Side chain changes in a nanobody against a Hermetia illucens BTB protein

The target was a BTB domain-containing protein from Hermetia illucens, or possibly one domain of it: MGTGFRSGLESFDLTLRVRDKEIPVHKLILVRASQYFKVLFSGCFADSGKKVLEMNQFEPEIVEMIVEFLYSRTLNLSTDTVMDVYEVADFLQVTKVLLFCIQFMIESVDAINCISFWKFADFHSLPPLRAHLQTYICTSLEDVMKTTEFLELEFEDLKSLMTDVELSRLEWLQSYRSTFSALMGWMNHNASRNVHLESLVNLARDQEKLSRPKPDEENVRNAMGRLQCSR

The binder began as this nanobody: QVQLVESGGGLVQAGGSLRLSCGASGTISGISLMGWYRQASGKQRELVASIFLDIYIEYADSVKGRFTISRDNAKNTVYLQMNSLKPEDTAVYYCKAELFINGREYEYWGQGTQVTVSS

Structure prediction before any mutation:
């Protein structure tokens, strides 16, 4: 008897064996959605015999989530599973699952998970997602700077997070205070980090310059003239 | 319930330009992907261009360098700028939106807009 999400699919032609789980599937469904299976079954697609494919490197729960999506178009992601689902889908080259994982990370980002998601996006070379998460972190810095994940960043990760020119759109006064507080809080979390003091002060100063709207010098000059005339 | 409304089609001479628009109306949340497909008379519908959350863009090889897709997130509107049009670009152009809501994928299509490129 098949699972509920595959009821009525009586002509299985492949079994995925994932550790102690066996998942009956159709090769055609997999080939349509996965470049990995498309390549794997090329040349063998006309073979009508039942086959078993070992996939013991993966967790059965994660493979079952991806298979369920291929049949039912349902993918129940959580902040606890999204990165694992992404990695298995990336191996299987299931592009739609990859996109939905990215969407989920964007929609579920919060102060607790943003550093982990940002590191994930960096590791997997996802620049648009990385930039979105970086913007979230920097606009939510007051909450993020208090988290264990932020305080345990390596210096190079902290520097990378805080040097992106896209941050120049932050409110310059509030951004500088928050940035300086976050960098000093990070430095003071571990006494060995005091060697970075000058670098961190320069980093905060450079970000303040990039965030500050440049005044129109003619308008400022005219405003000063009006004040003097009104005396 | 999402409804897609295309506009901007019409008749143009070869080498000319058109700009298509597709606005989403109704309950508008969770639109992850918007794109353009086309169907010439007697042919299957094919992808022209798609954009995912302004993050990832894909083009058919036949339109690369000539067409540009863009999206206005505030309006849930997608645009297709079509330059250097050729008679081979003559087709009905359809807007597509995909939503991923509460773990479920939904797909919506517009009614289509005719683009005709004369030689």
């Amino acid at each position: 008897m098949g699972t509920g999400f595959r009821s009525g699919l009586e002509s299985f032609d492949l079994t995925l064996r994932v550790r102690d789980k066996e998942i009956p599937v159709h090769k055609l469904i997999l080939v349509r959605a996965s470049q990995y299976f498309k390549v794997l079954f090329s040349g063998c697609f006309a073979d009508s015999g039942k086959k078993v494919l070992e996939m013991n490197q993966f967790e059965p729960e994660i493979v079952e989530m991806i298979v369920e999506f291929l049949y039912s178009r349902t993918l129940n992601l959580s902040t606890d599973t999204v990165m694992d689902v992404y990695e298995v889908a990336d191996f299987l080259q299931v592009t739609k699952v990859l996109l939905f994982c990215i969407q989920f990370m964007i929609e579920s980002v919060d102060a607790i998970n943003c550093i982990s998601f940002w590191k994930f996006a960096d590791f997997h070379s996802l620049p648009p997602l990385r930039a979105h998460l970086q913007t979230y972190i920097c606009t939510s810095l007051e909450d993020v700077m208090k988290t264990t994940e932020f305080l345990e960043l390596e210096f190079e990760d902290l520097k990378s997070l805080m040097t992106d020119v896209e941050l120049s759109r932050l409110e310059w006064l509030q951004s500088y205070r928050s940035t300086f507080s976050a960098l000093m809080g990070w430095m003071n979390h571990n006494a060995s980090r005091n060697v970075h003091l000058e670098s961190l002060v320069n980093l905060a100063r450079d970000q303040e310059k990039l965030s500050r709207p440049k005044p129109d010098e003619e308008n400022v000059r005219n405003a000063m003239g009006r004040l003097q005339c009104s005396r | 319930q999402v409804q897609l409304v295309e506009s901007g089609g019409g008749l143009v001479q070869a080498g000319g330009s058109l700009r298509l628009s597709c606005g989403a109306s109704g309950t508008i949340s969770g639109i992850s992907l918007m794109g353009w497909y086309r169907q010439a008379s007697g042919k299957q519908r094919e992808l022209v261009a798609s954009i995912f959350l302004d993050i990832y863009i894909e083009y058919a090889d036949s339109v690369k360098g000539r067409f540009t897709i863009s999206r206005d997130n505030a309006k849930n509107t997608v645009y297709l700028q079509m330059n250097s049009l050729k008679p081979e670009d003559t087709a009905v152009y359809y807007c597509k939106a995909e939503l991923f809501i509460n773990g479920r994928e939904y797909e919506y299509w517009g009614q289509g807009t005719q683009v005709t490129v004369s030689s």

Residues are numbered sequentially along each chain, without an antibody scheme. All structures and binding outcomes here were computed by a prediction model, and none was measured.

The target site combined a loop, R73 to L77, with helical residues including F69, K96, L99, F100, I102, Q103 and P128. In the nanobody's CDR3 loop, G103 and E105 made backbone hydrogen bonds with target L75 and R73, while E98 and E105 formed salt bridges with target K96. Binder F100 lay against the target's own F100. From CDR2, F52, I55 and Y56 together covered target L99, I102 and P128, and S32 in CDR1 hydrogen-bonded to target Q103.

The first mutant, S32→R + L53→I + R104→W + E105→Q, was predicted to impair binding severely. Binder S32 and L53 had both met target Q103, R104 had grazed the target loop, and E105 had supplied a salt bridge. The mutant could not be placed reliably on the target. Added bulk or the lost charge pair may have mattered, but no single change could be blamed. The starting sequence remained the working design.

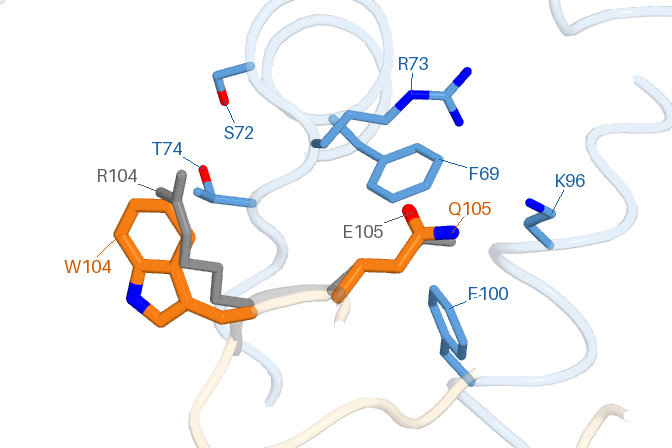
E105→Q and R104→W near target R73, T74 and K96, with old side chains in gray, new ones in orange and target residues in blue. Only one of the repeated predictions is pictured each time, with dashes for its possible hydrogen bonds; the text goes by what most predictions agree on, which may be fewer bonds.

Y56→G was disfavored by the calculation. This CDR2 tyrosine had rested against target I102 and P128, whereas glycine kept no consistent contact. Removing the ring probably left that nonpolar patch less well covered.

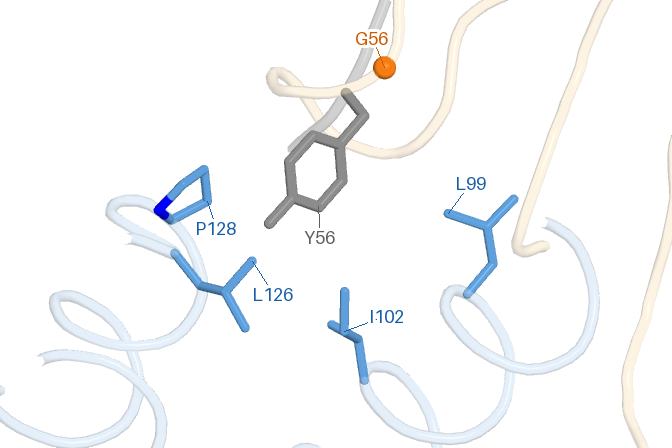
Y56→G with target L99, I102, L126 and P128.

S32→T left predicted binding about the same. Threonine lost the serine's hydrogen bond to target Q103, and binder L53 and Y56 let go of target Q103 and I102, respectively. Meanwhile, binder I31 reached target Q103, binder L33 met target L99, and binder E107 formed a salt bridge with target R73. Gains and losses may have balanced, and serine stayed.

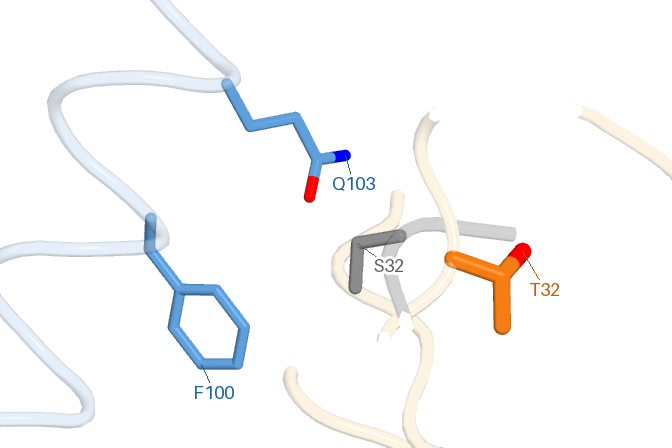
S32→T beside target F100 and Q103.

The calculation disfavored I55→G in CDR2. Isoleucine had sat against the ring of target P128, which glycine no longer held. Binder D54 met the proline instead, and binder Y56 lost target I102. A charged aspartate was probably a poor substitute for a hydrocarbon side chain on this surface.

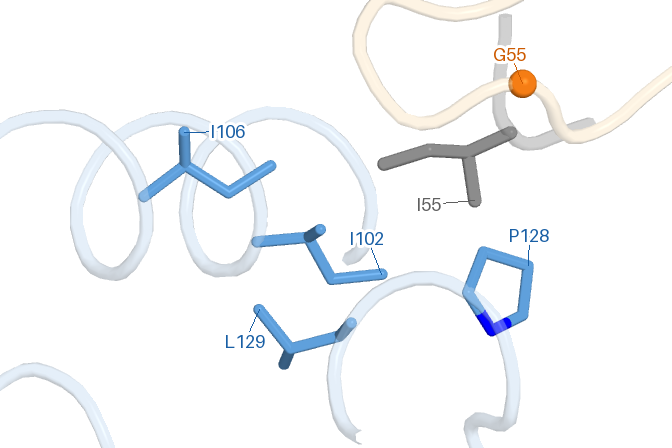
I55→G with target I102, I106, P128 and L129.

F100→Q, in the binder's CDR3, was predicted to impair binding. The phenylalanine had touched target L75, F100 and Q103, and its backbone had hydrogen-bonded to that Q103. Glutamine still met target F100 and found a hydrogen bond to the target L75 backbone, but neither it nor binder S32 bonded to target Q103. The new polar link apparently could not replace a broad aromatic surface.

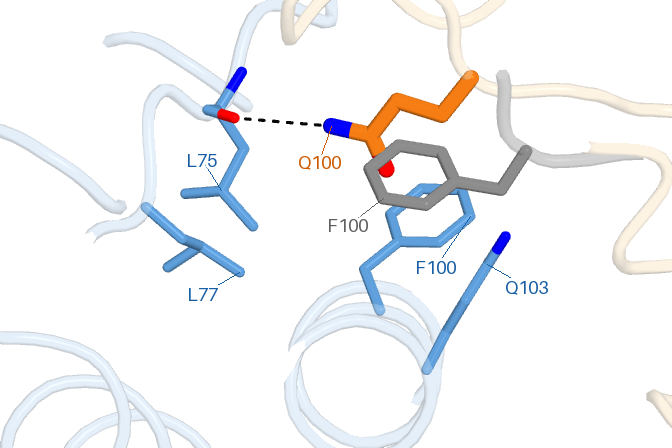
Binder F100→Q among target L75, L77, F100 and Q103.

E105→Y was predicted to improve binding, and this mutant became the working design. Tyrosine kept the backbone hydrogen bond to target R73 and lay against target F69, R73 and K96, giving up the salt bridge and a contact with target F100. Arginine and lysine have long hydrocarbon stems beneath their charged tips, and together with a phenylalanine these plausibly made a good seat for an aromatic ring.

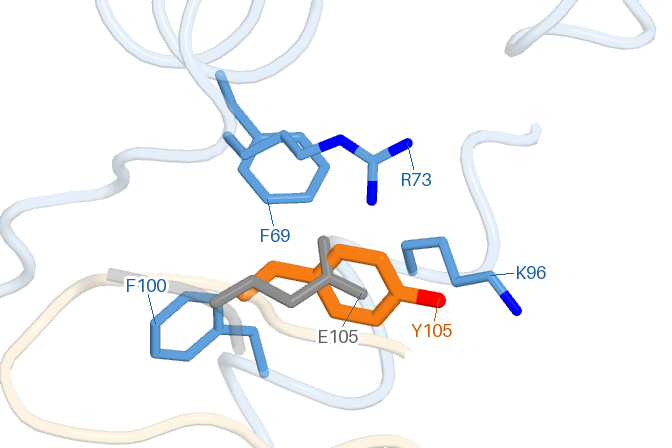
E105→Y with target F69, R73, K96 and F100.

F52→L in CDR2 was strongly disfavored by the calculation. The phenylalanine had pressed against target L99 and I102, which leucine only brushed, and binder S32 and F100 both lost their hydrogen bonds to target Q103. New contacts, from binder L53 to target I106 and from binder Y56 to the target L129 backbone, did not compensate. Since leucine is also hydrophobic, the ring's reach and shape were probably what counted.

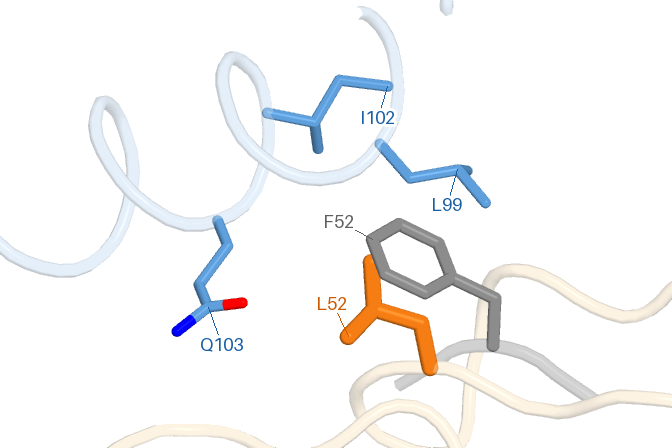
F52→L facing target L99, I102 and Q103.

With G103→N in CDR3, predicted binding was essentially unchanged. Asparagine preserved the backbone hydrogen bond with target L75, settled against target L75 and N76, and added a hydrogen bond to the latter. The contacts did not explain why these additions brought no gain. The working design kept its glycine.

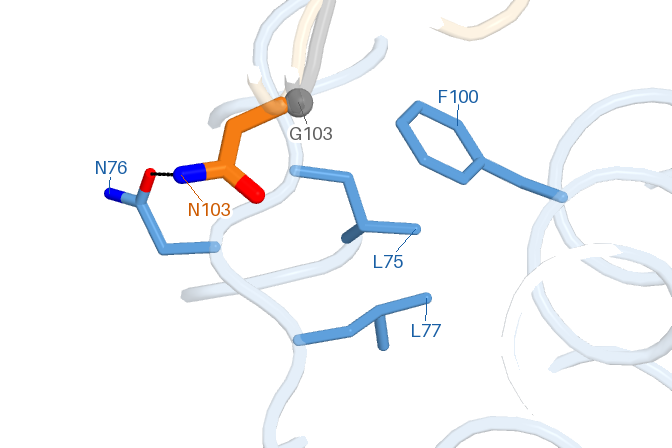
G103→N alongside target L75, N76 and L77.

I101→V made no appreciable difference to the calculation and was not carried forward. Neither residue at this CDR3 position held a consistent contact with the target, so trimming one carbon probably had little to disturb.

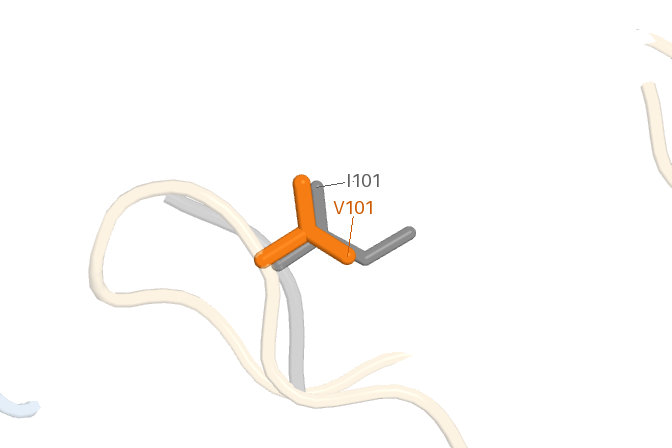
I101→V, with no target residue close enough to be drawn.

For Y105→P, the prediction was severely impaired binding. Tyrosine had offered both a ring for target F69, R73 and K96 and a backbone bond to target R73, while the proline mutant had no dependable placement. Proline lacks an amide hydrogen and restricts the backbone, so it may have broken a pairing that glutamate and tyrosine both allowed.

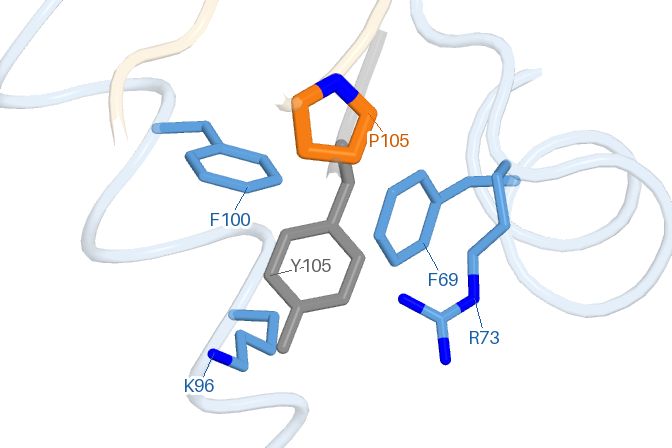
Y105→P near target F69, R73 and K96.

I28→D + L33→I + I55→L + G103→N was favored by the calculation, and all four changes joined Y105 in the working design. In CDR1, position 28 had no regular target contact before or after, but I33 sat against target L99, which leucine had only skimmed. Binder L55 still covered target P128. Binder N103 kept the backbone bond and leaned on target L75 and N76, while binder L53 loosened from target Q103. The closer fit at position 33 was a plausible contributor, particularly as G103→N alone had been neutral, but the gain could not be assigned to one change.

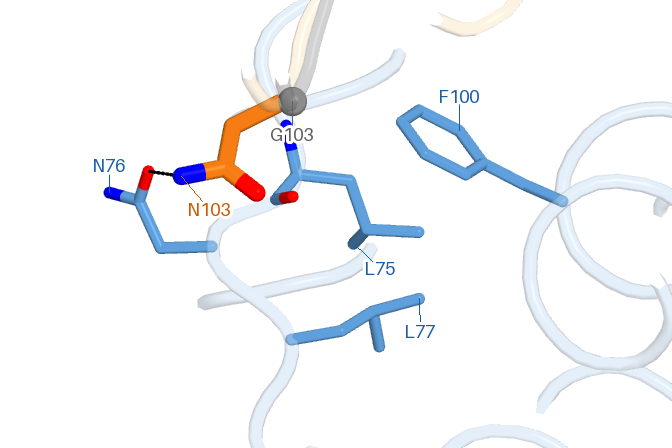
G103→N with target L75, N76, L77 and F100.

Y56→R + F100→Y + N103→F + Y105→P was predicted to impair binding greatly. The original residues had spanned the site, from target I102 and P128 across to F69 and the loop, and no trustworthy arrangement emerged without them. Proline at binder position 105 had already produced such a result alone and may have sufficed here, so little could be learned about the other changes.

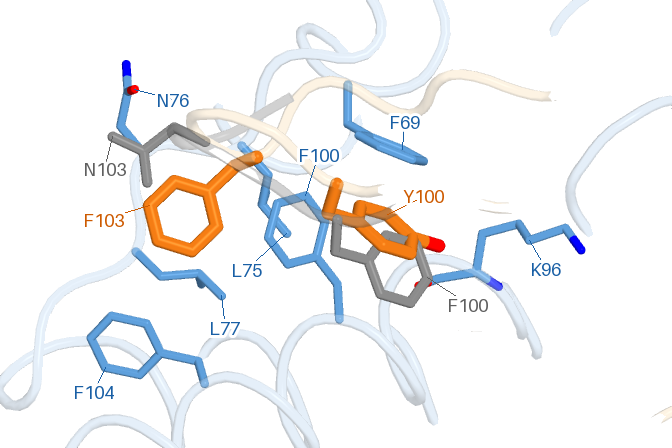
Binder N103→F and F100→Y, laid onto the earlier design's pose, near target L75, N76, F100 and F104.

The calculation disfavored L55→I + F100→L + N103→G + Y105→E, in which three of the changes restored starting residues. Binder I55 still touched target P128, and binder G103 retained only its backbone bond. Binder L100 met target F100 but lost target L99 and Q103. Binder E105 kept the tyrosine's partners, reached target F100 and formed salt bridges with target R73 and K96. Elsewhere, binder S32 gained target F100 and binder Y56 lost target I102. The result fitted the earlier preference for rings at binder positions 100 and 105, though it isolated neither.

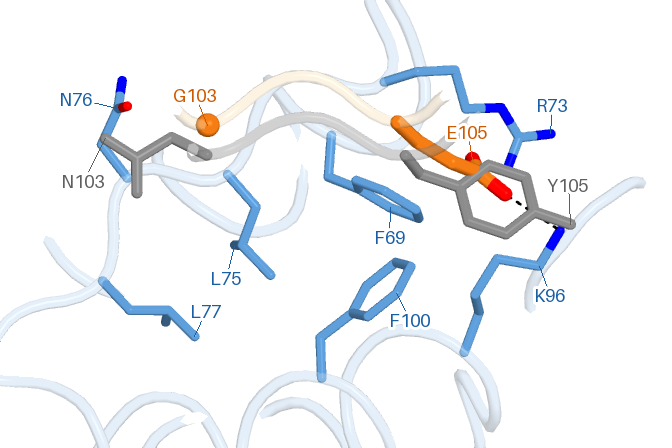
Y105→E and N103→G with target F69, R73, L75, N76 and K96.

L53→A + Y56→F + N103→D + R104→Y was heavily disfavored by the calculation. Binder position 53 remained at the fringe, and binder F56 and D103 kept their predecessors' contacts. Binder R104 had hydrogen-bonded to target T74, whereas Y104 lay against target R73, and binder F100 lost target L99. These modest shifts did not explain so large a decline. Removing a positive charge from CDR3 while adding a negative one may have contributed.

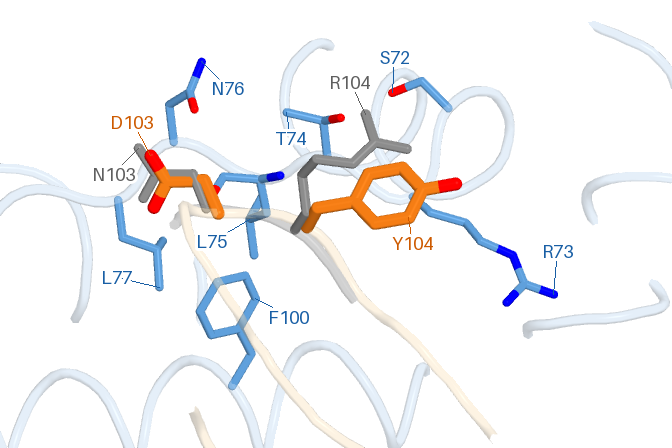
N103→D and R104→Y beside target R73, T74, L75 and N76.

The best design overall carried I28→D + L33→I + I55→L + G103→N + E105→Y and was strongly favored over the start, with a confidently predicted interface. Its sequence was: QVQLVESGGGLVQAGGSLRLSCGASGTDSGISIMGWYRQASGKQRELVASIFLDLYIEYADSVKGRFTISRDNAKNTVYLQMNSLKPEDTAVYYCKAELFINNRYYEYWGQGTQVTVSS

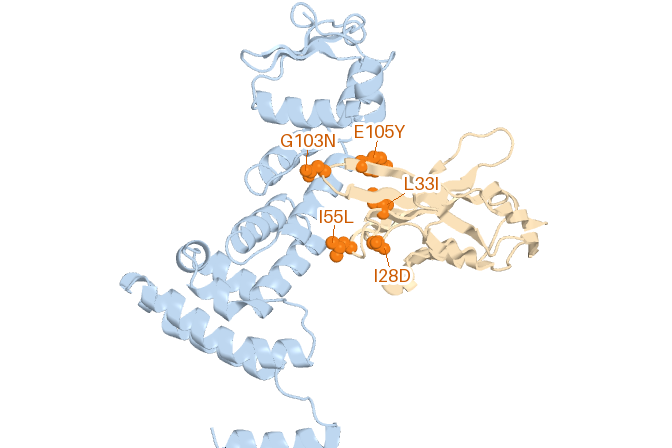
The whole final complex, with the target in pale blue, the binder in pale orange and side chains that differ from the start as orange spheres.

Against this target, the predictions favored nonpolar coverage of the helices combined with backbone pairing along the loop. Aromatic binder residues carried much of the interface: F52 on target L99 and I102, Y56 on target I102 and P128, F100 on target L99, F100 and Q103, and Y105 among target F69, R73 and K96. The best design also had aliphatic side chains at binder positions 33 and 55, facing target L99 and P128, and backbone bonds from binder positions 103 and 105 to target L75 and R73. Around these, binder E98 and E107 paired with target K96 and R73, and binder R104 bonded to target T74, although none of the three was tested alone.

The calculation tolerated conservative changes at binder positions 32 and 101. It disfavored glycine at 55 or 56, leucine at 52, glutamine at 100 and proline at 105. Where an aromatic ring was compared directly with a polar or charged side chain, at binder positions 100 and 105, the predictions favored the ring.